The target is a DUF72 domain-containing protein from a candidate division NC10 bacterium.

Target sequence: MKPGGWFQYYARFFDTVEINNTFYRLPNPEVFVRWRKNAPTGFRYSLKASRFITHVKRLLEPERTTGEFLRRAAGMQQTLGPILFQMPPSGRANPARLQHFLEYLTRQKILPTLQAVFEFREPSWLSPDVLTVLEKFNAALCLADWPEVPVEGPITASFVYLRRHGPGSLYAGSYSRAALRREAARIQAWLAEGRSVYIYFNNDANANAVANALTLKELLA

Starting minibinder sequence: SDDDVEAAIWFFFLLLTMYLADIESMGEPLSREGLKAKIRILKKYLPEVNVFRDNRELYRAQLRRYYKDFLGEDIDEDLADEVEEVYYEVD

Every structure and effect described here comes from a computer prediction of the interface, and none was measured.

The first design made the changes S25G+N50D. The binder's Ser25, in helix 1, had rested against the target's Tyr24, while Asn50 in helix 3 had no lasting contact with the target. The calculation strongly disfavored the pair and gave no reliable placement for the binder, so the starting design remained the reference. Glycine removes the side chain and tends to loosen a helix, which may have mattered, but the two changes could not be judged separately.

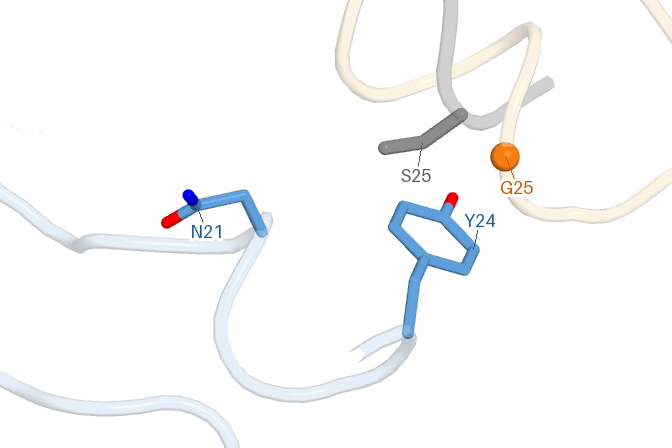
S25G is shown near the target's Asn21 and Tyr24, with the old side chain gray, the new one orange and target residues blue. Throughout, dashed lines are the polar contacts of just the one model drawn; the text follows the consensus of the predictions, so the two can differ.

In F11R+G34Q, the binder's helix 1 gave up Phe11, which had packed against the target's Phe14 and Phe43, and helix 2 gave up Gly34, which had no consistent contact. This design was heavily disfavored. Arg11 made a hydrogen bond to the backbone of the target's Phe14, and Gln34 only grazed the target's Ala205 and Asn206. Lost aromatic packing and added bulk at position 34 were both possible causes.

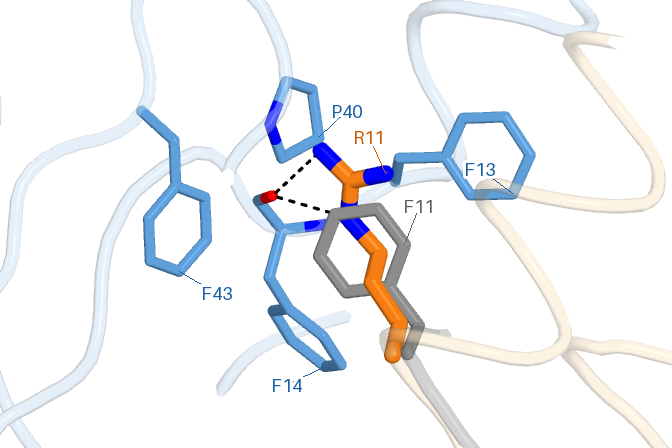
F11R is shown beside the target's Phe13, Phe14, Pro40 and Phe43.

E73D shortened an acidic loop residue of the binder that had formed a salt bridge with the target's Arg25. The calculation disfavored it by a wide margin. Asp73 kept the bridge and packed against Arg25, but the binder shifted. Its Tyr19 and Met26 reached the target's Asp204 and Tyr171, while Trp10 and Phe70 lost hydrogen bonds and Leu14 left the target's Phe43. Holding the bridge with a side chain one carbon shorter may have pulled the binder out of position.

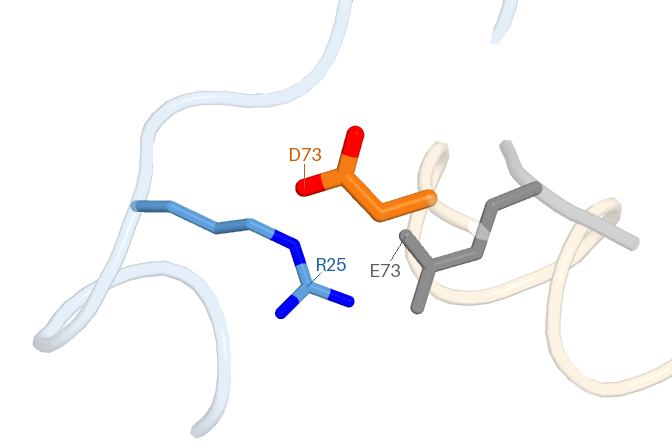
E73D is shown with the target's Arg25.

Next came A37R+L46K. The binder's Ala37, in helix 2, had just brushed the target's Asn206 and Ala207, and its loop residue Leu46 had packed against the target's Phe13. The design was disfavored. Arg37 lay against Asn206, but Lys46 found no stable partner, and the binder moved, losing the packing of its Phe11 on the target's Phe14 and the salt bridge from its Glu48 to the target's Arg12. Putting a charge in place of a hydrophobic contact was a plausible cause, though Arg37 could also have contributed.

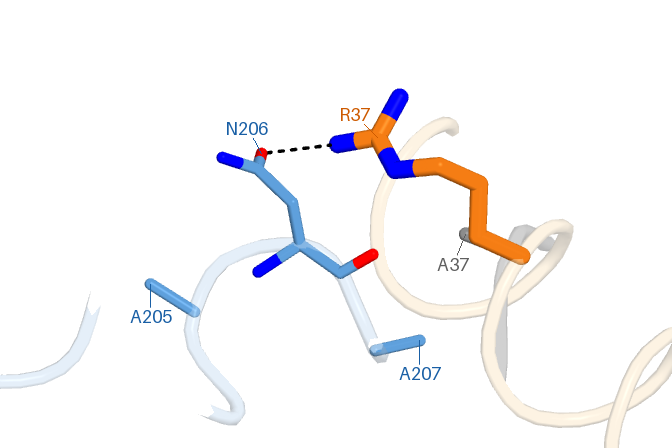
A37R is shown next to the target's Ala205, Asn206 and Ala207.

W10M+L14F altered neighboring turns of helix 1. The binder's Trp10 had packed against the target's Asn38, Ala39, Pro40, Phe43 and Tyr45 and hydrogen bonded to the Asn38 backbone, and its Leu14 had also touched Phe43. The pair was strongly disfavored, and the model could not place the binder with confidence. Flexible methionine may have been a poor substitute for a flat ring, or Phe14 of the binder may have been too bulky.

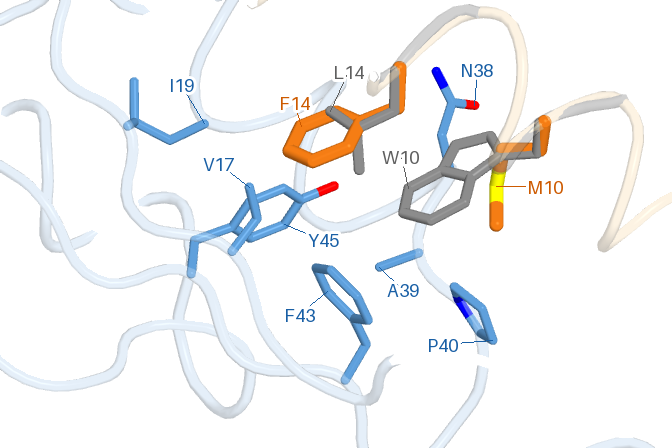
W10M+L14F is overlaid on the earlier design's pose, with the target's Val17, Ile19, Asn38, Pro40, Phe43 and Tyr45.

F11W enlarged the binder's ring that sat against the target's Phe14 and Phe43. The calculation came out firmly against it. Trp11 kept both contacts and added the target's Phe13, yet the binder's Leu14 lost the target's Phe43 and its Asp69 lost a salt bridge to the target's Arg34. The larger ring probably gained local packing at the expense of the fit elsewhere.

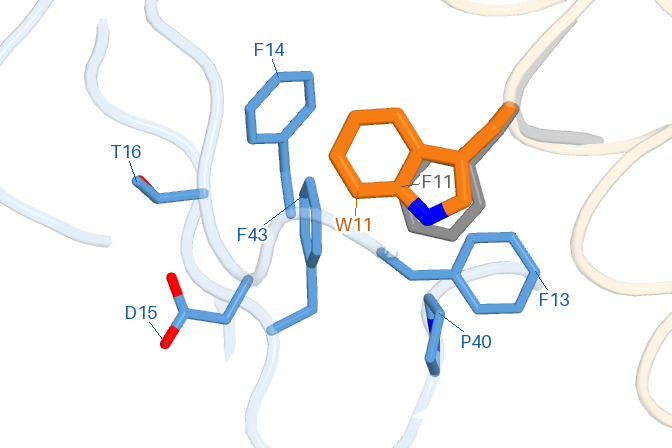
F11W is shown among the target's Phe13, Phe14, Asp15 and Phe43.

W10F+I41L replaced the binder's Trp10, with its broad packing and its hydrogen bond to the target's Asn38, and Ile41 in helix 2, which had touched the target's Val210. This combination was sharply disfavored, and no dependable complex emerged. Phenylalanine cannot donate the indole's hydrogen bond, and leucine branches farther from the backbone than isoleucine, but there were no contacts to show whether either difference was responsible.

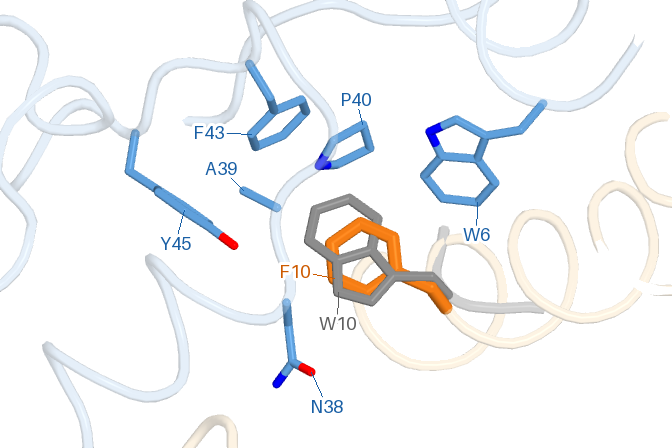
W10F is shown with the target's Trp6, Asn38, Ala39, Pro40, Phe43 and Tyr45.

W10F+F11R changed two adjacent aromatic residues of the binder: Trp10, which lay against the target's Asn38, Ala39, Pro40, Phe43 and Tyr45, and Phe11, which lay against the target's Phe14 and Phe43. The calculation favored this design, and it became the reference. Phe10 kept the same packing partners without the hydrogen bond, and Arg11 formed a salt bridge with the target's Asp15. The binder's Leu14 now reached the target's Tyr45, and its Arg65 and Asp69 both hydrogen bonded to the target's Asn38. The contacts of the binder's Leu46 with Phe13 and Glu48 with Arg12 were lost.

Both changes had already appeared in disfavored designs with other partners, so neither could take the credit alone. One reading was that the smaller ring and the new charge together let the binder settle differently against the target.

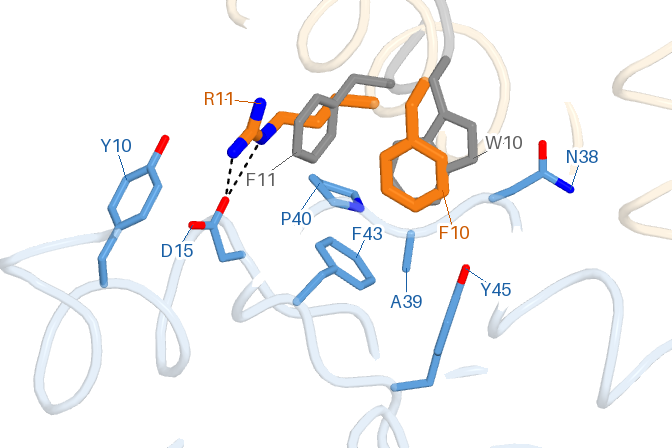
W10F+F11R is shown with the target's Tyr10, Asp15, Asn38, Pro40, Phe43 and Tyr45.

With Phe10 and Arg11 carried forward, R65Y replaced the binder's helix 4 arginine that hydrogen bonded to the target's Asn38. It was strongly disfavored, leaving the binder's position uncertain. A rigid, uncharged phenol probably could not reproduce the reach and hydrogen bonding geometry of arginine.

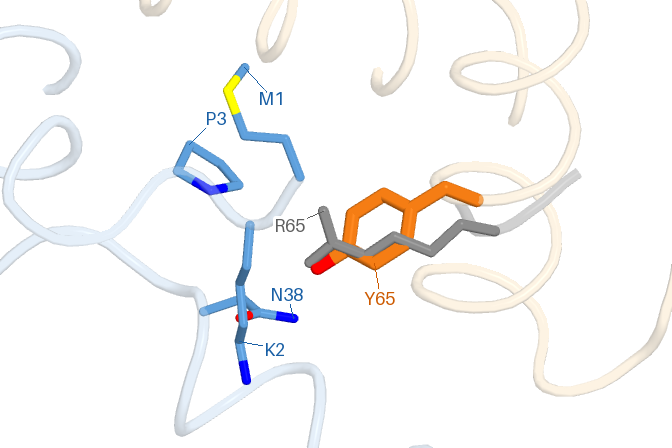
R65Y is shown near the target's Met1, Lys2, Pro3 and Asn38.

L14R put a charge on the binder's helix 1, where Leu14 had nestled against the target's Val17, Phe43 and Tyr45. The calculation disfavored it heavily and produced no trustworthy arrangement of the two chains. These target residues form a hydrophobic patch, where burying a guanidinium group without an acidic partner would likely be costly.

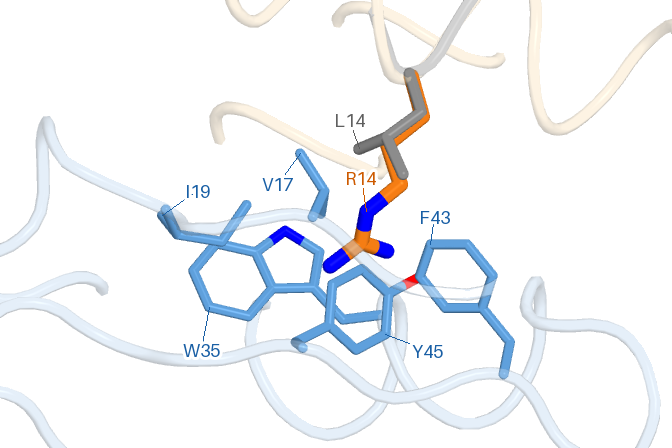
L14R is overlaid on the earlier design's pose, with the target's Val17, Ile19, Trp35, Phe43 and Tyr45.

In S25E+L71F, the binder's Ser25 had been in contact with the target's Tyr24, and Leu71 in helix 4 had only skimmed the target's Asn21. The result was strongly disfavored. Glu25 stayed against Tyr24 and gained a salt bridge to the target's Arg25, Phe71 remained at the margin of Asn21, and the binder's Phe70 lost its packing on the target's Asn38. These contacts did not explain so large a drop, but they showed that a new salt bridge need not improve a design.

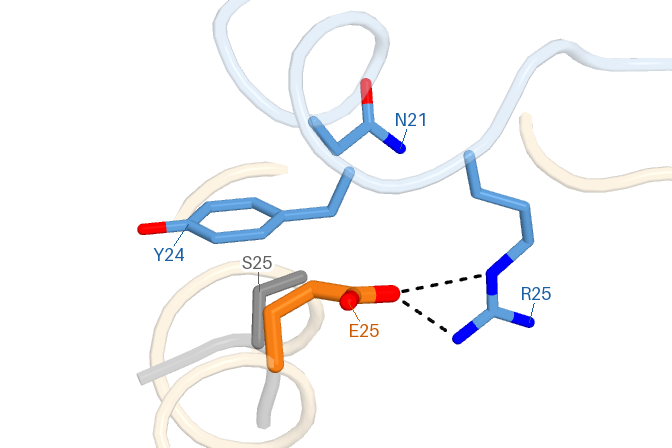
S25E is shown with the target's Asn21, Tyr24 and Arg25.

F10Y+D69E slightly extended two binder side chains that touched the target's Asn38. Phe10 had packed on it and on the surrounding hydrophobic residues, while Asp69 in helix 4 had hydrogen bonded to it and leaned on the target's Arg34. Conservative as they looked, the changes were greatly disfavored, and the binder had no well-defined position. The added hydroxyl may have lacked room or a partner, or the longer acid may have disturbed the bonding around Asn38.

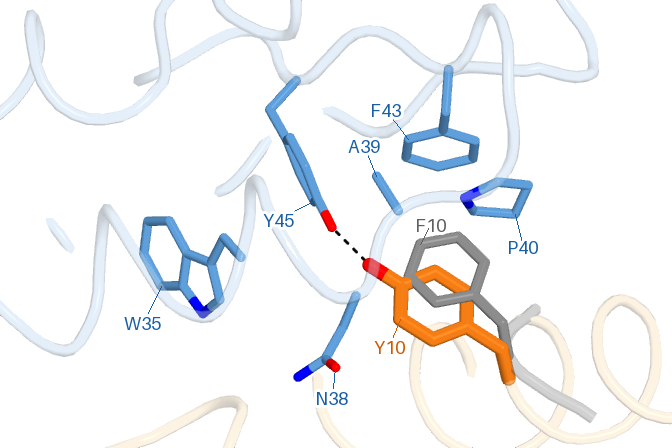
F10Y is shown among the target's Trp35, Asn38, Ala39, Pro40, Phe43 and Tyr45.

I41A trimmed a helix 2 side chain of the binder that, in the reference, packed against the target's Ala207, Val210 and Ala211. The change was favored by the calculation, and this design took over as the reference. Ala41 touched only Val210, while the binder's Lys38 gained packing against the target's Asp204. Alanine suits a helix well, and its small size may have let helix 2 sit more comfortably on the target. Here, fewer contacts at one position gave a better predicted interface overall.

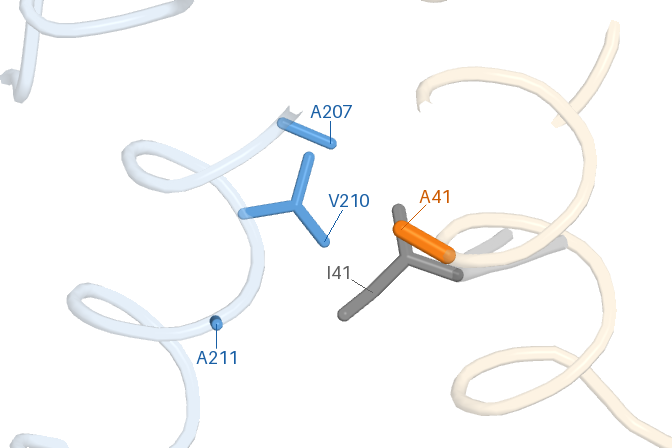
I41A is shown facing the target's Ala207, Val210 and Ala211.

On the reference that now included Ala41, M26R changed a binder residue in helix 1 that had made only glancing contact with the target's Tyr24. The calculation disfavored it strongly, and no convincing binding mode was found. So light a contact did not account for the result, although a positive charge near the target's Arg25 may have been unwelcome.

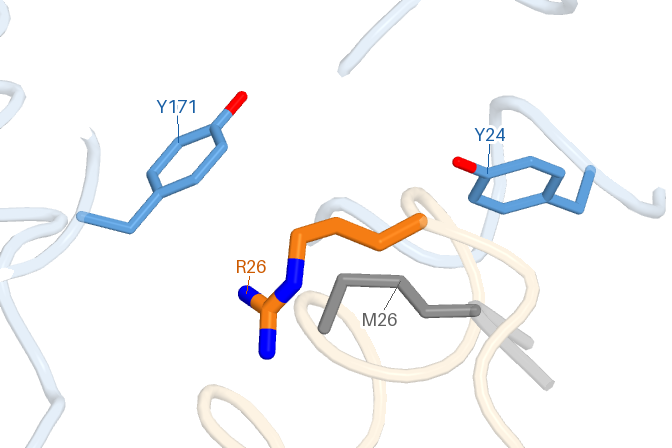
M26R is overlaid on the earlier design's pose, with the target's Tyr24 and Tyr171.

D91S removed the side-chain charge of the binder's C-terminal residue, which had no persistent contact with the target. This design was disfavored. Ser91 stayed clear of the target too, so the contacts offered no explanation.

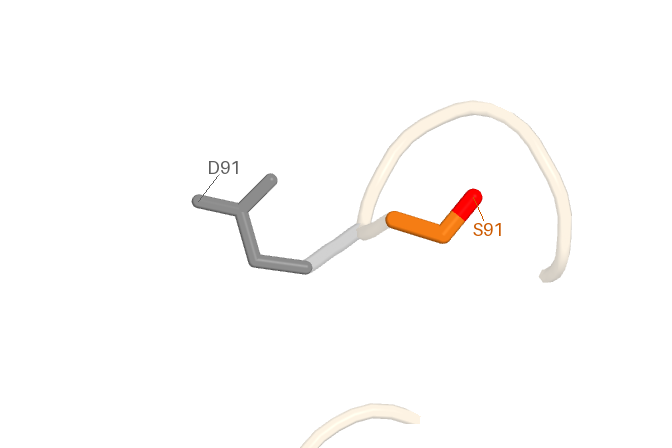
D91S is shown with no target residue near enough to be drawn.

R65K+V86I exchanged the binder's Arg65, hydrogen bonded to the target's Asn38, and Val86 in helix 5, which made no regular contact. The calculation weighed heavily against the pair and could not settle on a complex. Lysine keeps the charge but, like the tyrosine tried earlier, lacks the guanidinium group. That suggested a need for arginine itself, though an effect of Ile86 on the binder's fold could not be excluded.

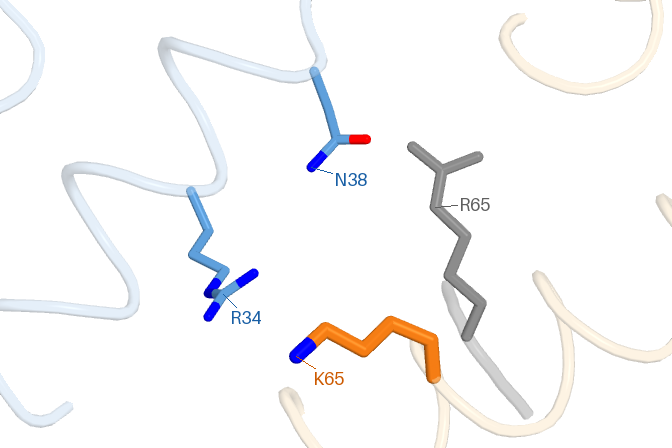
R65K is overlaid on the earlier design's pose, with the target's Arg34 and Asn38.

R11Q+S25L made two changes in helix 1. The binder's Arg11 had packed on the target's Phe14, hydrogen bonded to its backbone and paired with the target's Asp15, while Ser25 had touched the target's Tyr24. The design was strongly disfavored, with no reliable docking of the binder. Neutral glutamine cannot form the salt bridge, and leucine may have crowded Tyr24, so either could have been responsible.

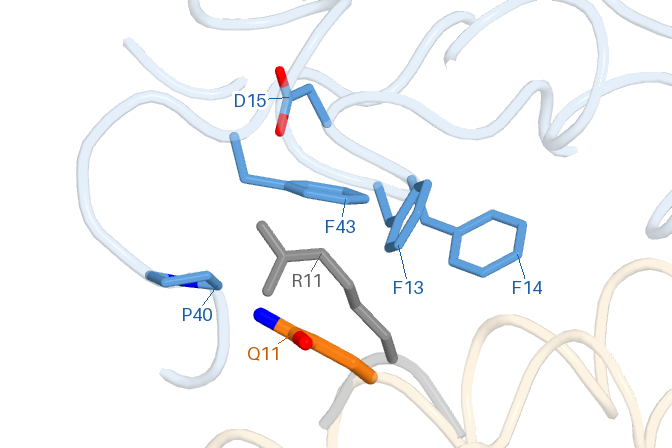
R11Q is overlaid on the earlier design's pose, with the target's Phe13, Phe14, Asp15 and Phe43.

F10I removed the binder's ring that lay against the target's Asn38, Ala39, Pro40, Phe43 and Tyr45. It was disfavored by a large margin, and the binder's placement became uncertain. Because this change came alone, it showed that hydrophobicity was not sufficient here. Branched isoleucine probably could not cover the surface that a flat ring did.

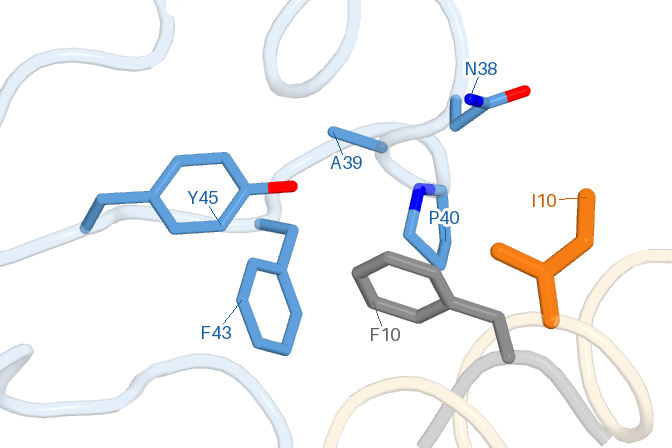
F10I is shown with the target's Asn38, Ala39, Pro40, Phe43 and Tyr45.

The best design overall carried W10F+F11R+I41A. The calculation strongly favored it over the starting design and predicted its interface with confidence.

Final sequence: SDDDVEAAIFRFFLLLTMYLADIESMGEPLSREGLKAKIRALKKYLPEVNVFRDNRELYRAQLRRYYKDFLGEDIDEDLADEVEEVYYEVD

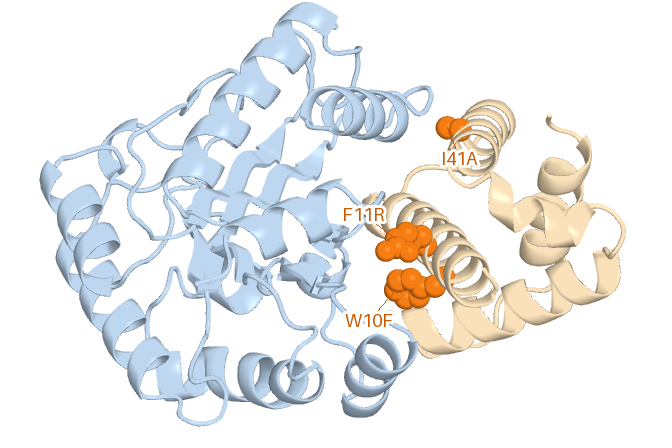
The final complex is shown with the target pale blue, the binder pale orange and the side chains that differ from the start as orange spheres.

For this target, the predictions favored a hydrophobic center on the binder's helix 1. Phe10 supplied a flat ring against the target's Pro40, Phe43 and Tyr45, Leu14 covered the target's Val17, Phe43 and Tyr45, and Leu15 and Met18 met the target's Phe14 and Ile19. Beside them, Arg11 paired with the target's Asp15, an arrangement favored in combination with Phe10. On helix 2, a small residue was preferred at position 41, facing the target's Val210, flanked by the binder's Lys38 on the target's Asp204 and the binder's Tyr45 on the target's Val210, Ala211 and Leu214.

The preferred polar contacts appeared to depend on shape and length as well as charge. The binder's Arg65 and Asp69 held the target's Asn38, Asp69 also bridged to the target's Arg34, and Phe70 lay against the target's Trp35. The binder's Glu73 reached the target's Arg25, where aspartate was a poor substitute.

The predictions argued against isoleucine at binder position 10, tryptophan at 11, arginine at 14 or 26, tyrosine at 65 and serine at 91. They also leaned toward keeping Ser25 against the target's Tyr24, although every replacement there came with a second change. Above all, they favored side chains that preserved the fit of the whole binder over those that merely added a local contact.